# Minibinder variants against a bacterial thioesterase domain-containing protein

The target is a thioesterase domain-containing protein from Bacteria.

Target sequence: MELNREMIELGNKNSLYKAMGIRIESVEEGMVKSRLEPKSEMCWPYPDQPHGGVLFTLMDTTMAWAVISSQEKASSCTTINLDIQYTRPAKGTFFSCVAEVISRTKQISFVKAVIHDPYGVVLAMGQGTYRIMQNRQ

Starting binder: NKAKEFLREQKERLEELLESGELTEKEEKLARKIIKLYDEIEEAIDNGDKEALRAAVRRADRPQMRLTMRAFRRGLPVAFSIDGLPDKL

Modelled complex:
Amino acid sequence: MELNREMIELGNKNSLYKAMGIRIESVEEGMVKSRLEPKSEMCWPYPDQPHGGVLFTLMDTTMAWAVISSQEKASSCTTINLDIQYTRPAKGTFFSCVAEVISRTKQISFVKAVIHDPYGVVLAMGQGTYRIMQNRQ
Amino acid sequence: NKAKEFLREQKERLEELLESGELTEKEEKLARKIIKLYDEIEEAIDNGDKEALRAAVRRADRPQMRLTMRAFRRGLPVAFSIDGLPDKL
């Protein structure tokens, strides 16, 4: 499915994204980049270190958008599994995630992603499995 | 300035990878394309050409994502981005 800027901006009005400081920045077919500007309320133990759960949500969101963007028709998905490895402490005010669909069937999508800082230092990596649900319209 | 220093550091990372022999031929082509785009960004900064700057930054996005994900799928945990460029150039 081709996603234009208007559709991305509408999706970015999601209240969870706003609460956590998440934005979707670019969508290619099956490959998505997102951004995290963490809220201090979600940083622990240091004010510039987002909790690992925030990084998990960033990755899960980015992967889901990659799955949806890889579909020919409007669809949704649900997370079956997401395995994340935190390779370095995420310290800073701004992070990015890139996710790509690596394989799929009609009902299942397999996705890989990395989280990195503004300088390209990898902070987390993971893979996920998503169930695809096609919209009937 | 800080933007040009950032770009130089990112080009050095790419050049080191090109010299290392760790990249496939497709990945090397992506890396060279990214370096060329960084040169275009640097030139746009020097000329004060904000339109050229925005265009070159946008064009760098996809090849950086592609190289990042291709390397990751082969077990090289590296990422490529110009997200560290100052917003105010």
């Amino acid at each position: 499915m081709e996603l234009n800027r208007e559709m991305i901006e509408l999706g970015n009005k999601n209240s969870l994204y706003k609460a956590m400081g998440i934005r979707i920045e670019s969508v290619e077919e099956g490959m998505v980049k997102s951004r995290l500007e963490p809220k201090s309320e979600m940083c622990w133990p240091y004010p510039d270190q987002p909790h690992g759960g925030v990084l998990f949500t960033l990755m899960d969101t980015t992967m889901a958008w990659a799955v949806i963007s890889s579909q020919e028709k409007a669809s949704s998905c649900t997370t079956i599994n997401l395995d994340i490895q935190y390779t370095r402490p995420a310290k800073g005010t701004f992070f990015s995630c890139v996710a790509e669909v690596i394989s799929r069937t009609k009902q299942i999508s397999f996705v890989k992603a990395v989280i990195h800082d503004p300088y390209g230092v990898v902070l987390a990596m993971g893979q996920g499995t998503y169930r695809i649900m096609q919209n009937r319209q | 300035n800080k933007a040009k220093e950032f770009l130089r550091e990112q080009k050095e990372r790419l050049e080191e990878l090109l010299e290392s022999g760790e990249l496939t031929e497709k990945e090397e082509k992506l890396a060279r394309k990214i370096i060329k785009l960084y040169d275009e960004i640097e030139e746009a900064i020097d000329n004060g050409d904000k339109e050229a700057l925005r265009a070159a930054v946008r064009r760098a996005d996809r090849p950086q994502m592609r190289l990042t994900m291709r390397a990751f799928r082969r077990g090289l945990p590296v990422a490529f981005s110009i997200d560290g460029l100052p917003d105010k150039l």

All structures and effects on binding described here are computed, not measured.

## 1. Phe6Arg + Arg13Gln + Arg62Lys

Versus the running best, the starting binder, this variant is predicted to bind worse. In the binder's first helix, Arg6 still lies against target Tyr119, but Gln13 loses the hydrogen bond that arginine makes to that residue's backbone. In the third helix, Lys62 keeps the salt bridge to target Glu28 with less packing. New contacts elsewhere apparently do not compensate.

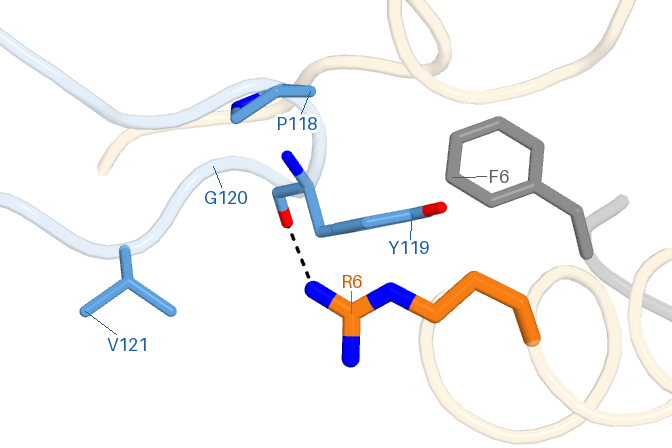
Phe6Arg near target Tyr119, with the old side chain in gray, the new one in orange and target residues in blue. Throughout, dashed lines are the polar contacts of just the one model drawn; a bond that most other predictions lack is treated as absent in the text.

## 2. Gln10Asp + Ser81Gly

When this pair is modeled, the complex is strongly destabilized, and the binder has no reliable placement. Originally, first-helix Gln10 only grazes target Tyr119, and loop residue Ser81 grazes target Lys33, His116 and Pro118. Such light contacts hardly explain the result, though glycine may loosen the loop.

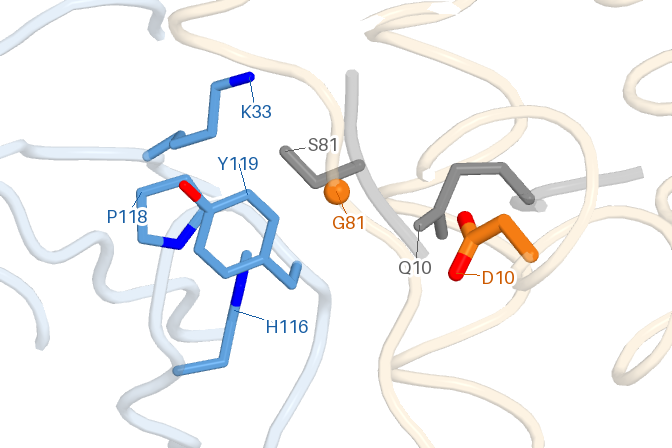
Ser81Gly and Gln10Asp with target Lys33, His116, Pro118 and Tyr119.

## 3. Phe72His + Asp83Asn

This variant is likely a setback. Binder Phe72, in the third helix, covers a largely nonpolar strand surface formed by target Lys112, Ala113, Val114 and Met125; the more polar histidine misses Ala113. In the binder loop, Asn83 keeps a hydrogen bond to target Ser96 but, being uncharged, loses the salt bridge to target Lys33. Either change could be responsible.

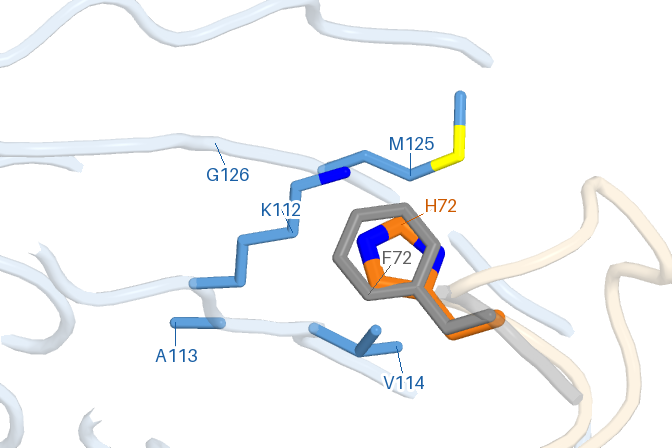
Phe72His with target Lys112, Ala113, Val114 and Met125.

## 4. Arg13Leu + Phe72Trp

For Arg13Leu + Phe72Trp, the prediction is a large regression from the running best. The leucine side chain cannot hydrogen-bond to the backbone of target Tyr119 and makes no lasting contact. Binder Trp72 reaches target Gly126 but leaves Ala113, so the larger ring may fit this surface poorly.

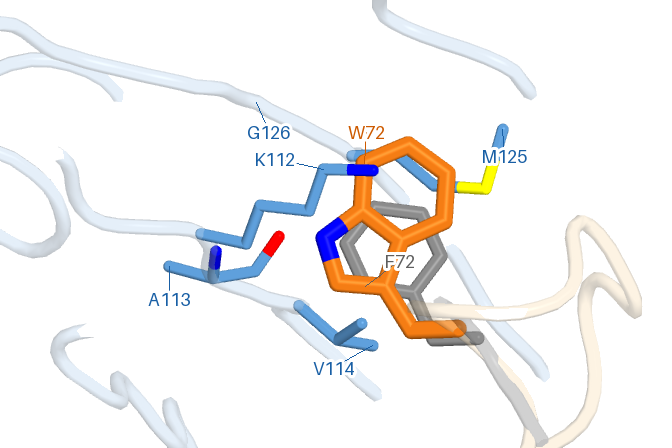
Phe72Trp with target Lys112, Ala113, Val114, Met125 and Gly126.

## 5. Val57Lys + Val78Met

This variant's predicted affinity is higher than that of the running best. Binder position 57, in the third helix, has no stable target contact before or after. In the loop, Met78 brushes target Gly120 as well as Val122. Binder Ala79 gains a backbone hydrogen bond with target Gly120, while binder Asp61 loses its salt bridge to target Lys33. The benefit may be indirect. Both substitutions are carried forward.

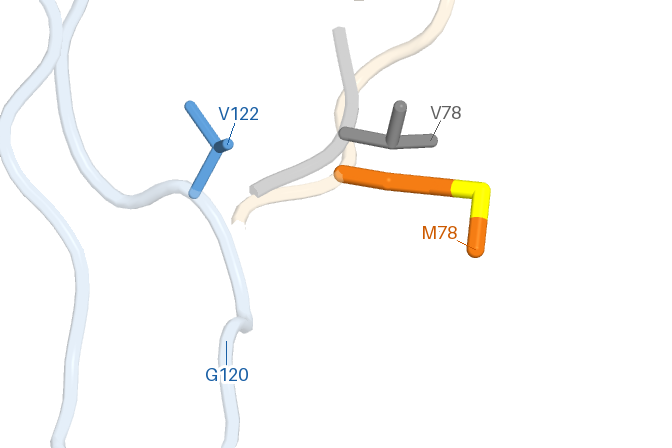
Val78Met beside target Gly120 and Val122.

## 6. Arg73His + Pro77Leu + Asp83Glu

With these three substitutions, predicted binding goes down. Third-helix Arg73 forms a salt bridge with target Glu100, which the shorter, mostly neutral histidine loses. Binder Leu77 settles on target Val122 and Met125, and Glu83 keeps the aspartate's contacts. The lost charge pair is a plausible cause, though it is not tested alone.

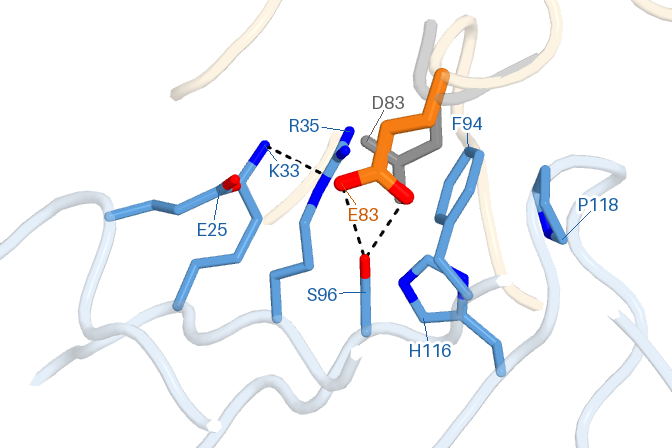
Asp83Glu with target Glu25, Lys33, Phe94, Ser96 and Pro118.

## 7. Phe72Gln + Met78Tyr + Ala79Ser

Versus the running best, this variant is expected to bind much worse. Binder Gln72 retains only target Val114 from the patch that phenylalanine covers. Tyr78 merely skims target Val122, and Ser79 stays against target His116 and Gly120 but loses the backbone hydrogen bond. Reduced nonpolar packing at position 72 probably contributes.

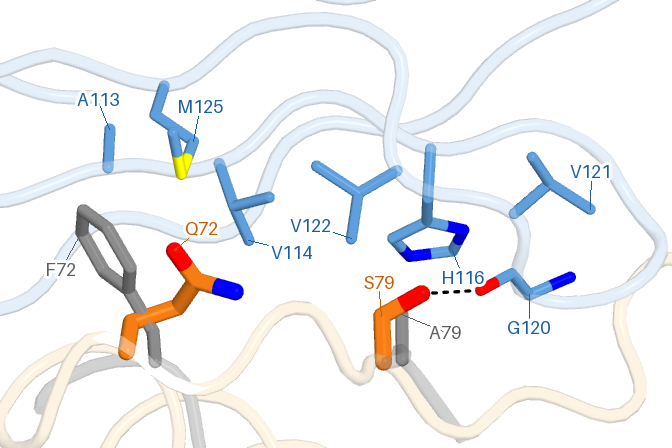
Phe72Gln and Ala79Ser with target Ala113, Val114, His116, Gly120 and Met125.

## 8. Pro77Leu + Met78Val + Ile82Val

When these loop substitutions are modeled, the complex is stabilized. Binder Pro77 only brushes target Gly120 and Val122, whereas leucine rests on Met125, a good nonpolar match. Position 78 returns to valine, and position 82 has no stable target contact with either side chain. Binder Asp61 also regains its salt bridge to target Lys33.

Leu77 may be the useful change, which would suggest that its companions cause the loss in variant 6. All three substitutions are carried forward.

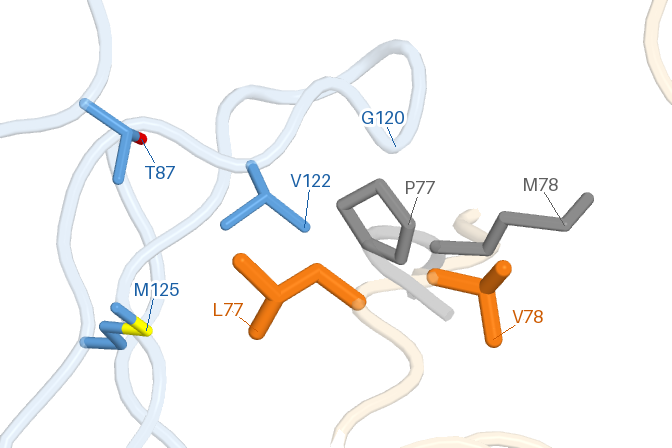
Pro77Leu and Met78Val with target Gly120, Val122 and Met125.

## 9. Asn47Glu + Gly84Ala

This variant is likely a wash. Binder position 47, in the second helix, makes no lasting target contact either way. In the loop, Ala84 keeps the backbone hydrogen bond to target Pro118 and adds packing against Pro118 and Tyr119, without evident benefit. Neither substitution is kept.

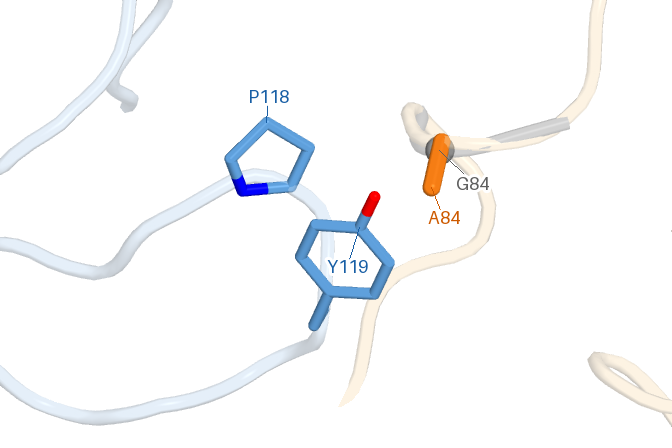
Gly84Ala beside target Pro118 and Tyr119.

## 10. Met69Trp + Ala79Gln

For Met69Trp + Ala79Gln, modeling gives a steep regression from the running best. Third-helix Met69 lies across target Val98, Glu100 and Lys112. Tryptophan leaves the first two for target Val114 and Met125 through Gln127, while binder Gln79 leaves target His116. The binder shifts, and its first helix loses hydrogen bonds to target Tyr119 and Gly120. The larger side chains may not fit the original arrangement.

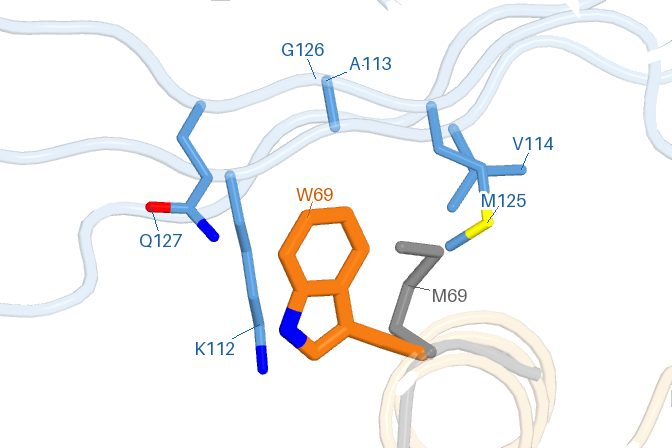
Met69Trp, with the old binder laid onto the new pose, near target Lys112, Val114, Met125 and Gln127.

## 11. Leu53Tyr + Phe72Leu

Compared with the running best, this variant's computed affinity is higher. Neither residue at third-helix position 53 contacts the target steadily. Binder Leu72 touches less than phenylalanine, keeping target Ala113 and Met125, while binder Leu77 adds target Val122. A compact nonpolar side chain may let helix and loop sit better together, although Tyr53 could contribute indirectly. Both substitutions are carried forward.

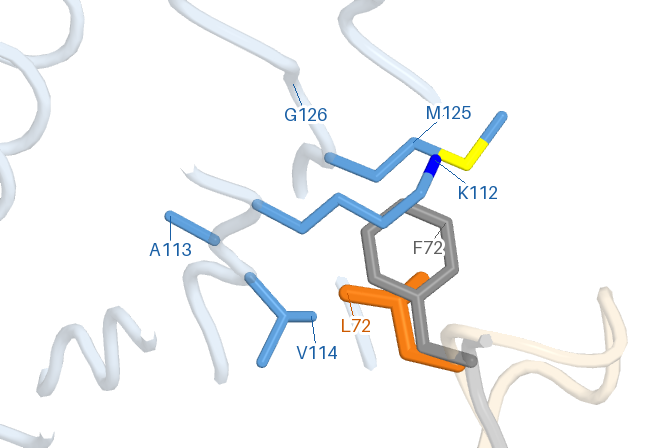
Phe72Leu with target Lys112, Ala113, Val114 and Met125.

## 12. Gln10Lys + Arg73Trp

With this pair, predicted binding drops sharply. Binder Lys10 gains a hydrogen bond to the backbone of target Tyr119, but Arg13 loses its own. Arg73, by now only lightly touching target Glu100 and Ile102, gives way to a ring lying on Ile102 and Lys112. Removing a positive charge near target Glu100 may cost more than this packing returns.

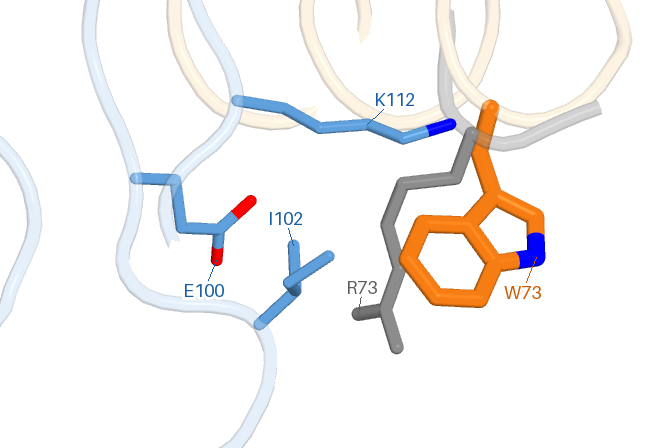
Arg73Trp with target Glu100, Ile102 and Lys112.

## 13. Gln10Phe + Arg13Gln + Leu72Arg

Versus the running best, this variant is predicted to bind far worse. Binder Phe10 lies against target Tyr119 and Gly120, but Gln13 again loses the backbone hydrogen bond. Binder Arg72 hydrogen-bonds to the backbone of target Gly126, yet brings a positive charge onto a largely nonpolar patch beside target Lys112, where repulsion is plausible.

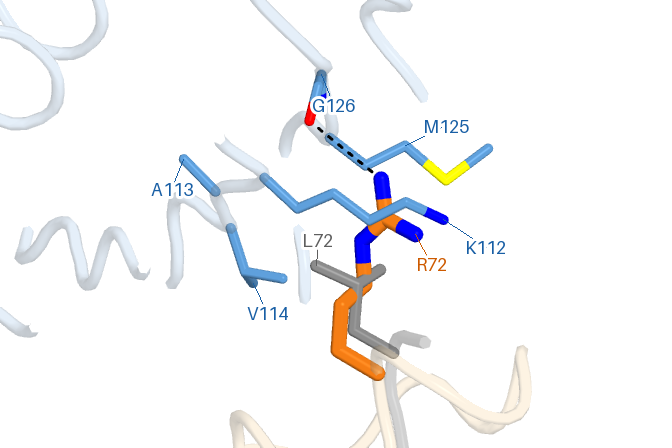
Leu72Arg with target Lys112, Val114, Met125 and Gly126.

## 14. Lys26Glu + Arg54Glu + Gly84Ala

When these substitutions are modeled, the complex is essentially unaffected. The two charge reversals, in the binder's second and third helices, involve no stable target contacts. Binder Ala84 again adds packing on target Pro118 and Tyr119 to no apparent advantage. The running best is retained.

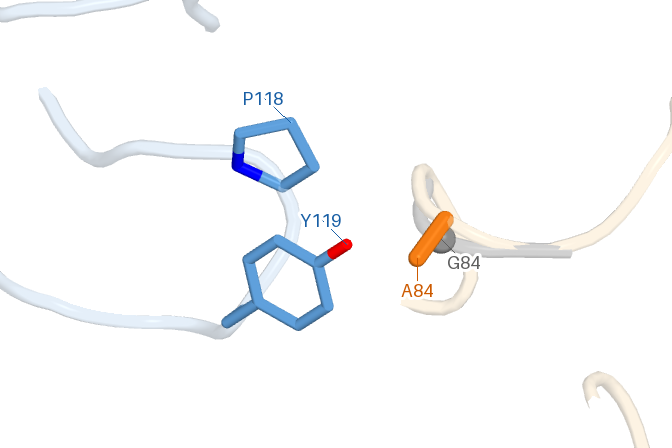
Gly84Ala with target Pro118 and Tyr119.

## 15. Arg73Leu + Leu77Val

This variant is likely a major setback. Binder Leu73 rests on target Ile102 and Lys112, again removing the charge near Glu100. Val77 keeps target Val122 and Met125, but binder Leu72 moves off Ala113 and Met125 toward Lys112. Either substitution could be disturbing the nonpolar cluster.

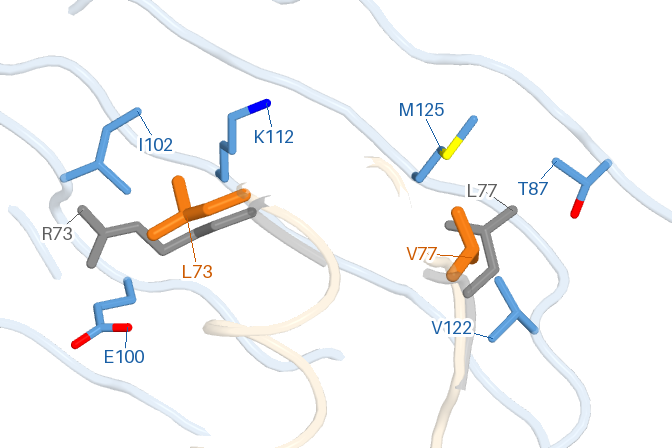
Leu77Val and Arg73Leu with target Glu100, Ile102, Lys112, Val122 and Met125.

## 16. Phe6Asp + Leu72Tyr + Ser81Arg

For this trio, the prediction is a severe regression, with no dependable binding pose. Aspartate removes the ring that lies on target Tyr119, tyrosine adds bulk and a hydroxyl at the Met125 patch, and arginine replaces a small residue near target Lys33. Each could hurt, but without a pose the cause stays open.

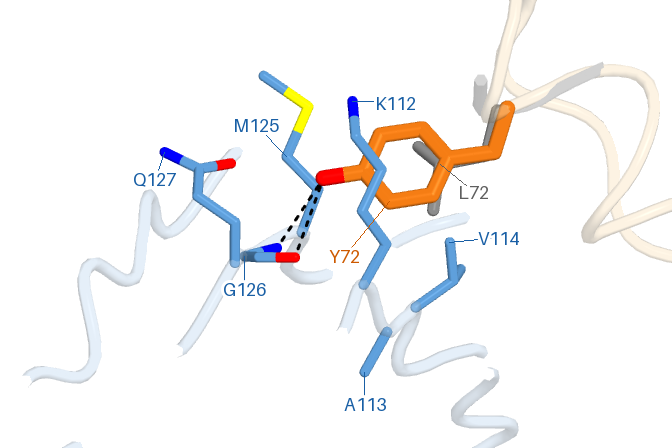
Leu72Tyr with target Lys112, Ala113, Val114 and Met125.

## 17. Glu9Arg + Leu76Met

This variant's expected affinity is about the same as that of the running best. Neither first-helix position 9 nor loop position 76 holds a target contact before or after, which fits the lack of effect. Neither substitution is kept.

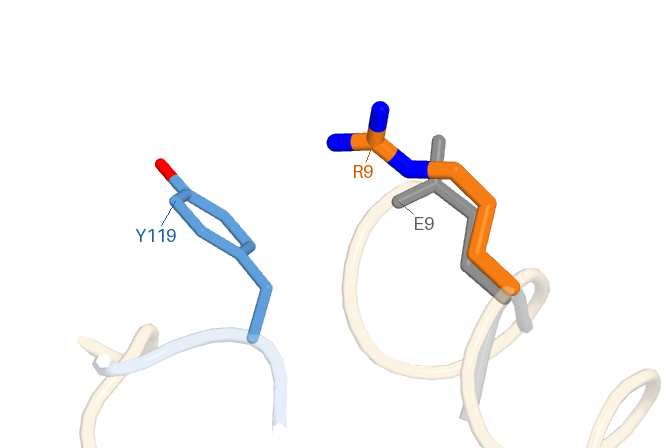
Glu9Arg and target Tyr119.

## 18. Gln10Leu + Met65Tyr

With this pair, computed binding falls steeply. Binder Leu10 only grazes target Tyr119, as glutamine does. Third-helix Met65 fits among target Met31, Lys33 and Val98; tyrosine adds a hydrogen bond to Lys33 but loses Met31, and binder Leu72 slips off target Ala113. A rigid ring may suit this site less than flexible methionine, although every variant that replaces Gln10 also fares badly.

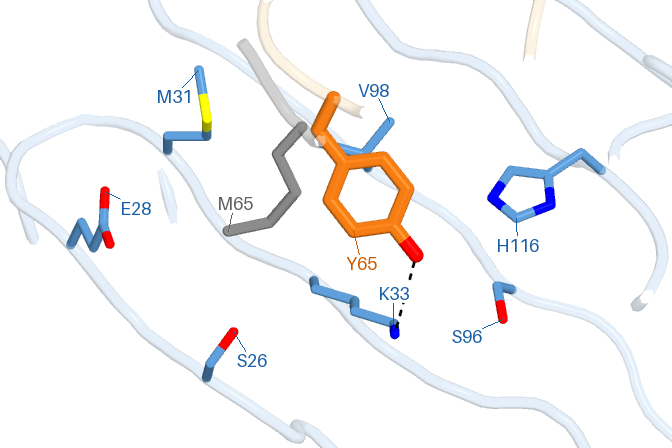
Met65Tyr with target Met31, Lys33 and Val98.

## The resulting design

Variant 11 is the overall best, predicted to bind far better than the starting binder, with a confidently modeled interface. It carries Leu53Tyr + Val57Lys + Phe72Leu + Pro77Leu + Ile82Val.

Final binder: NKAKEFLREQKERLEELLESGELTEKEEKLARKIIKLYDEIEEAIDNGDKEAYRAAKRRADRPQMRLTMRALRRGLLVAFSVDGLPDKL

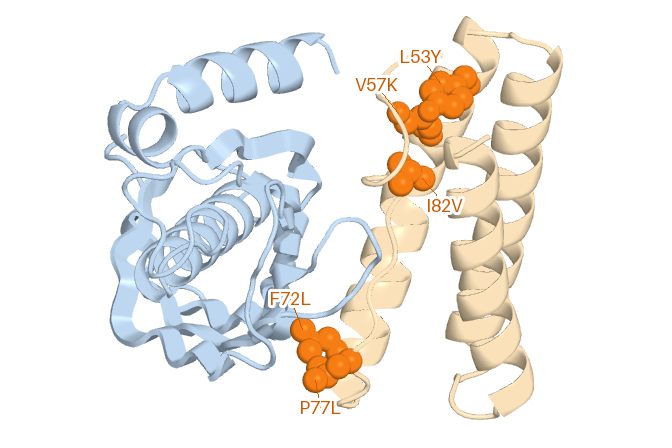
The final complex, with the target in pale blue, the binder in pale orange and side chains that differ from the start as orange spheres.

## What this target wants from a binder

Because substitutions are always combined, preferences at single positions are inferences. The predictions favor medium-sized, non-aromatic hydrophobic side chains over the target's strands: binder Met65 on target Met31, Lys33 and Val98, Met69 on target Val98, Glu100 and Lys112, and Leu72 and Leu77 around target Met125.

Around this core, they favor keeping binder Phe6 against target Tyr119, with Arg13 bonding to that residue's backbone, and a small Ala79 against target His116 and Gly120. Charges should complement the target: binder Asp83 pairs with target Lys33 and hydrogen-bonds to Ser96, while binder Arg62 pairs with target Glu28. Binder Gln10, Arg73 and Ser81 touch only lightly, yet every variant replacing one is predicted to bind worse.

The predictions argue against large rings at binder positions 65, 69 and 73, and against polar, charged or oversized side chains at 72. Added contacts alone, as with Ala84, do not reliably improve predicted binding.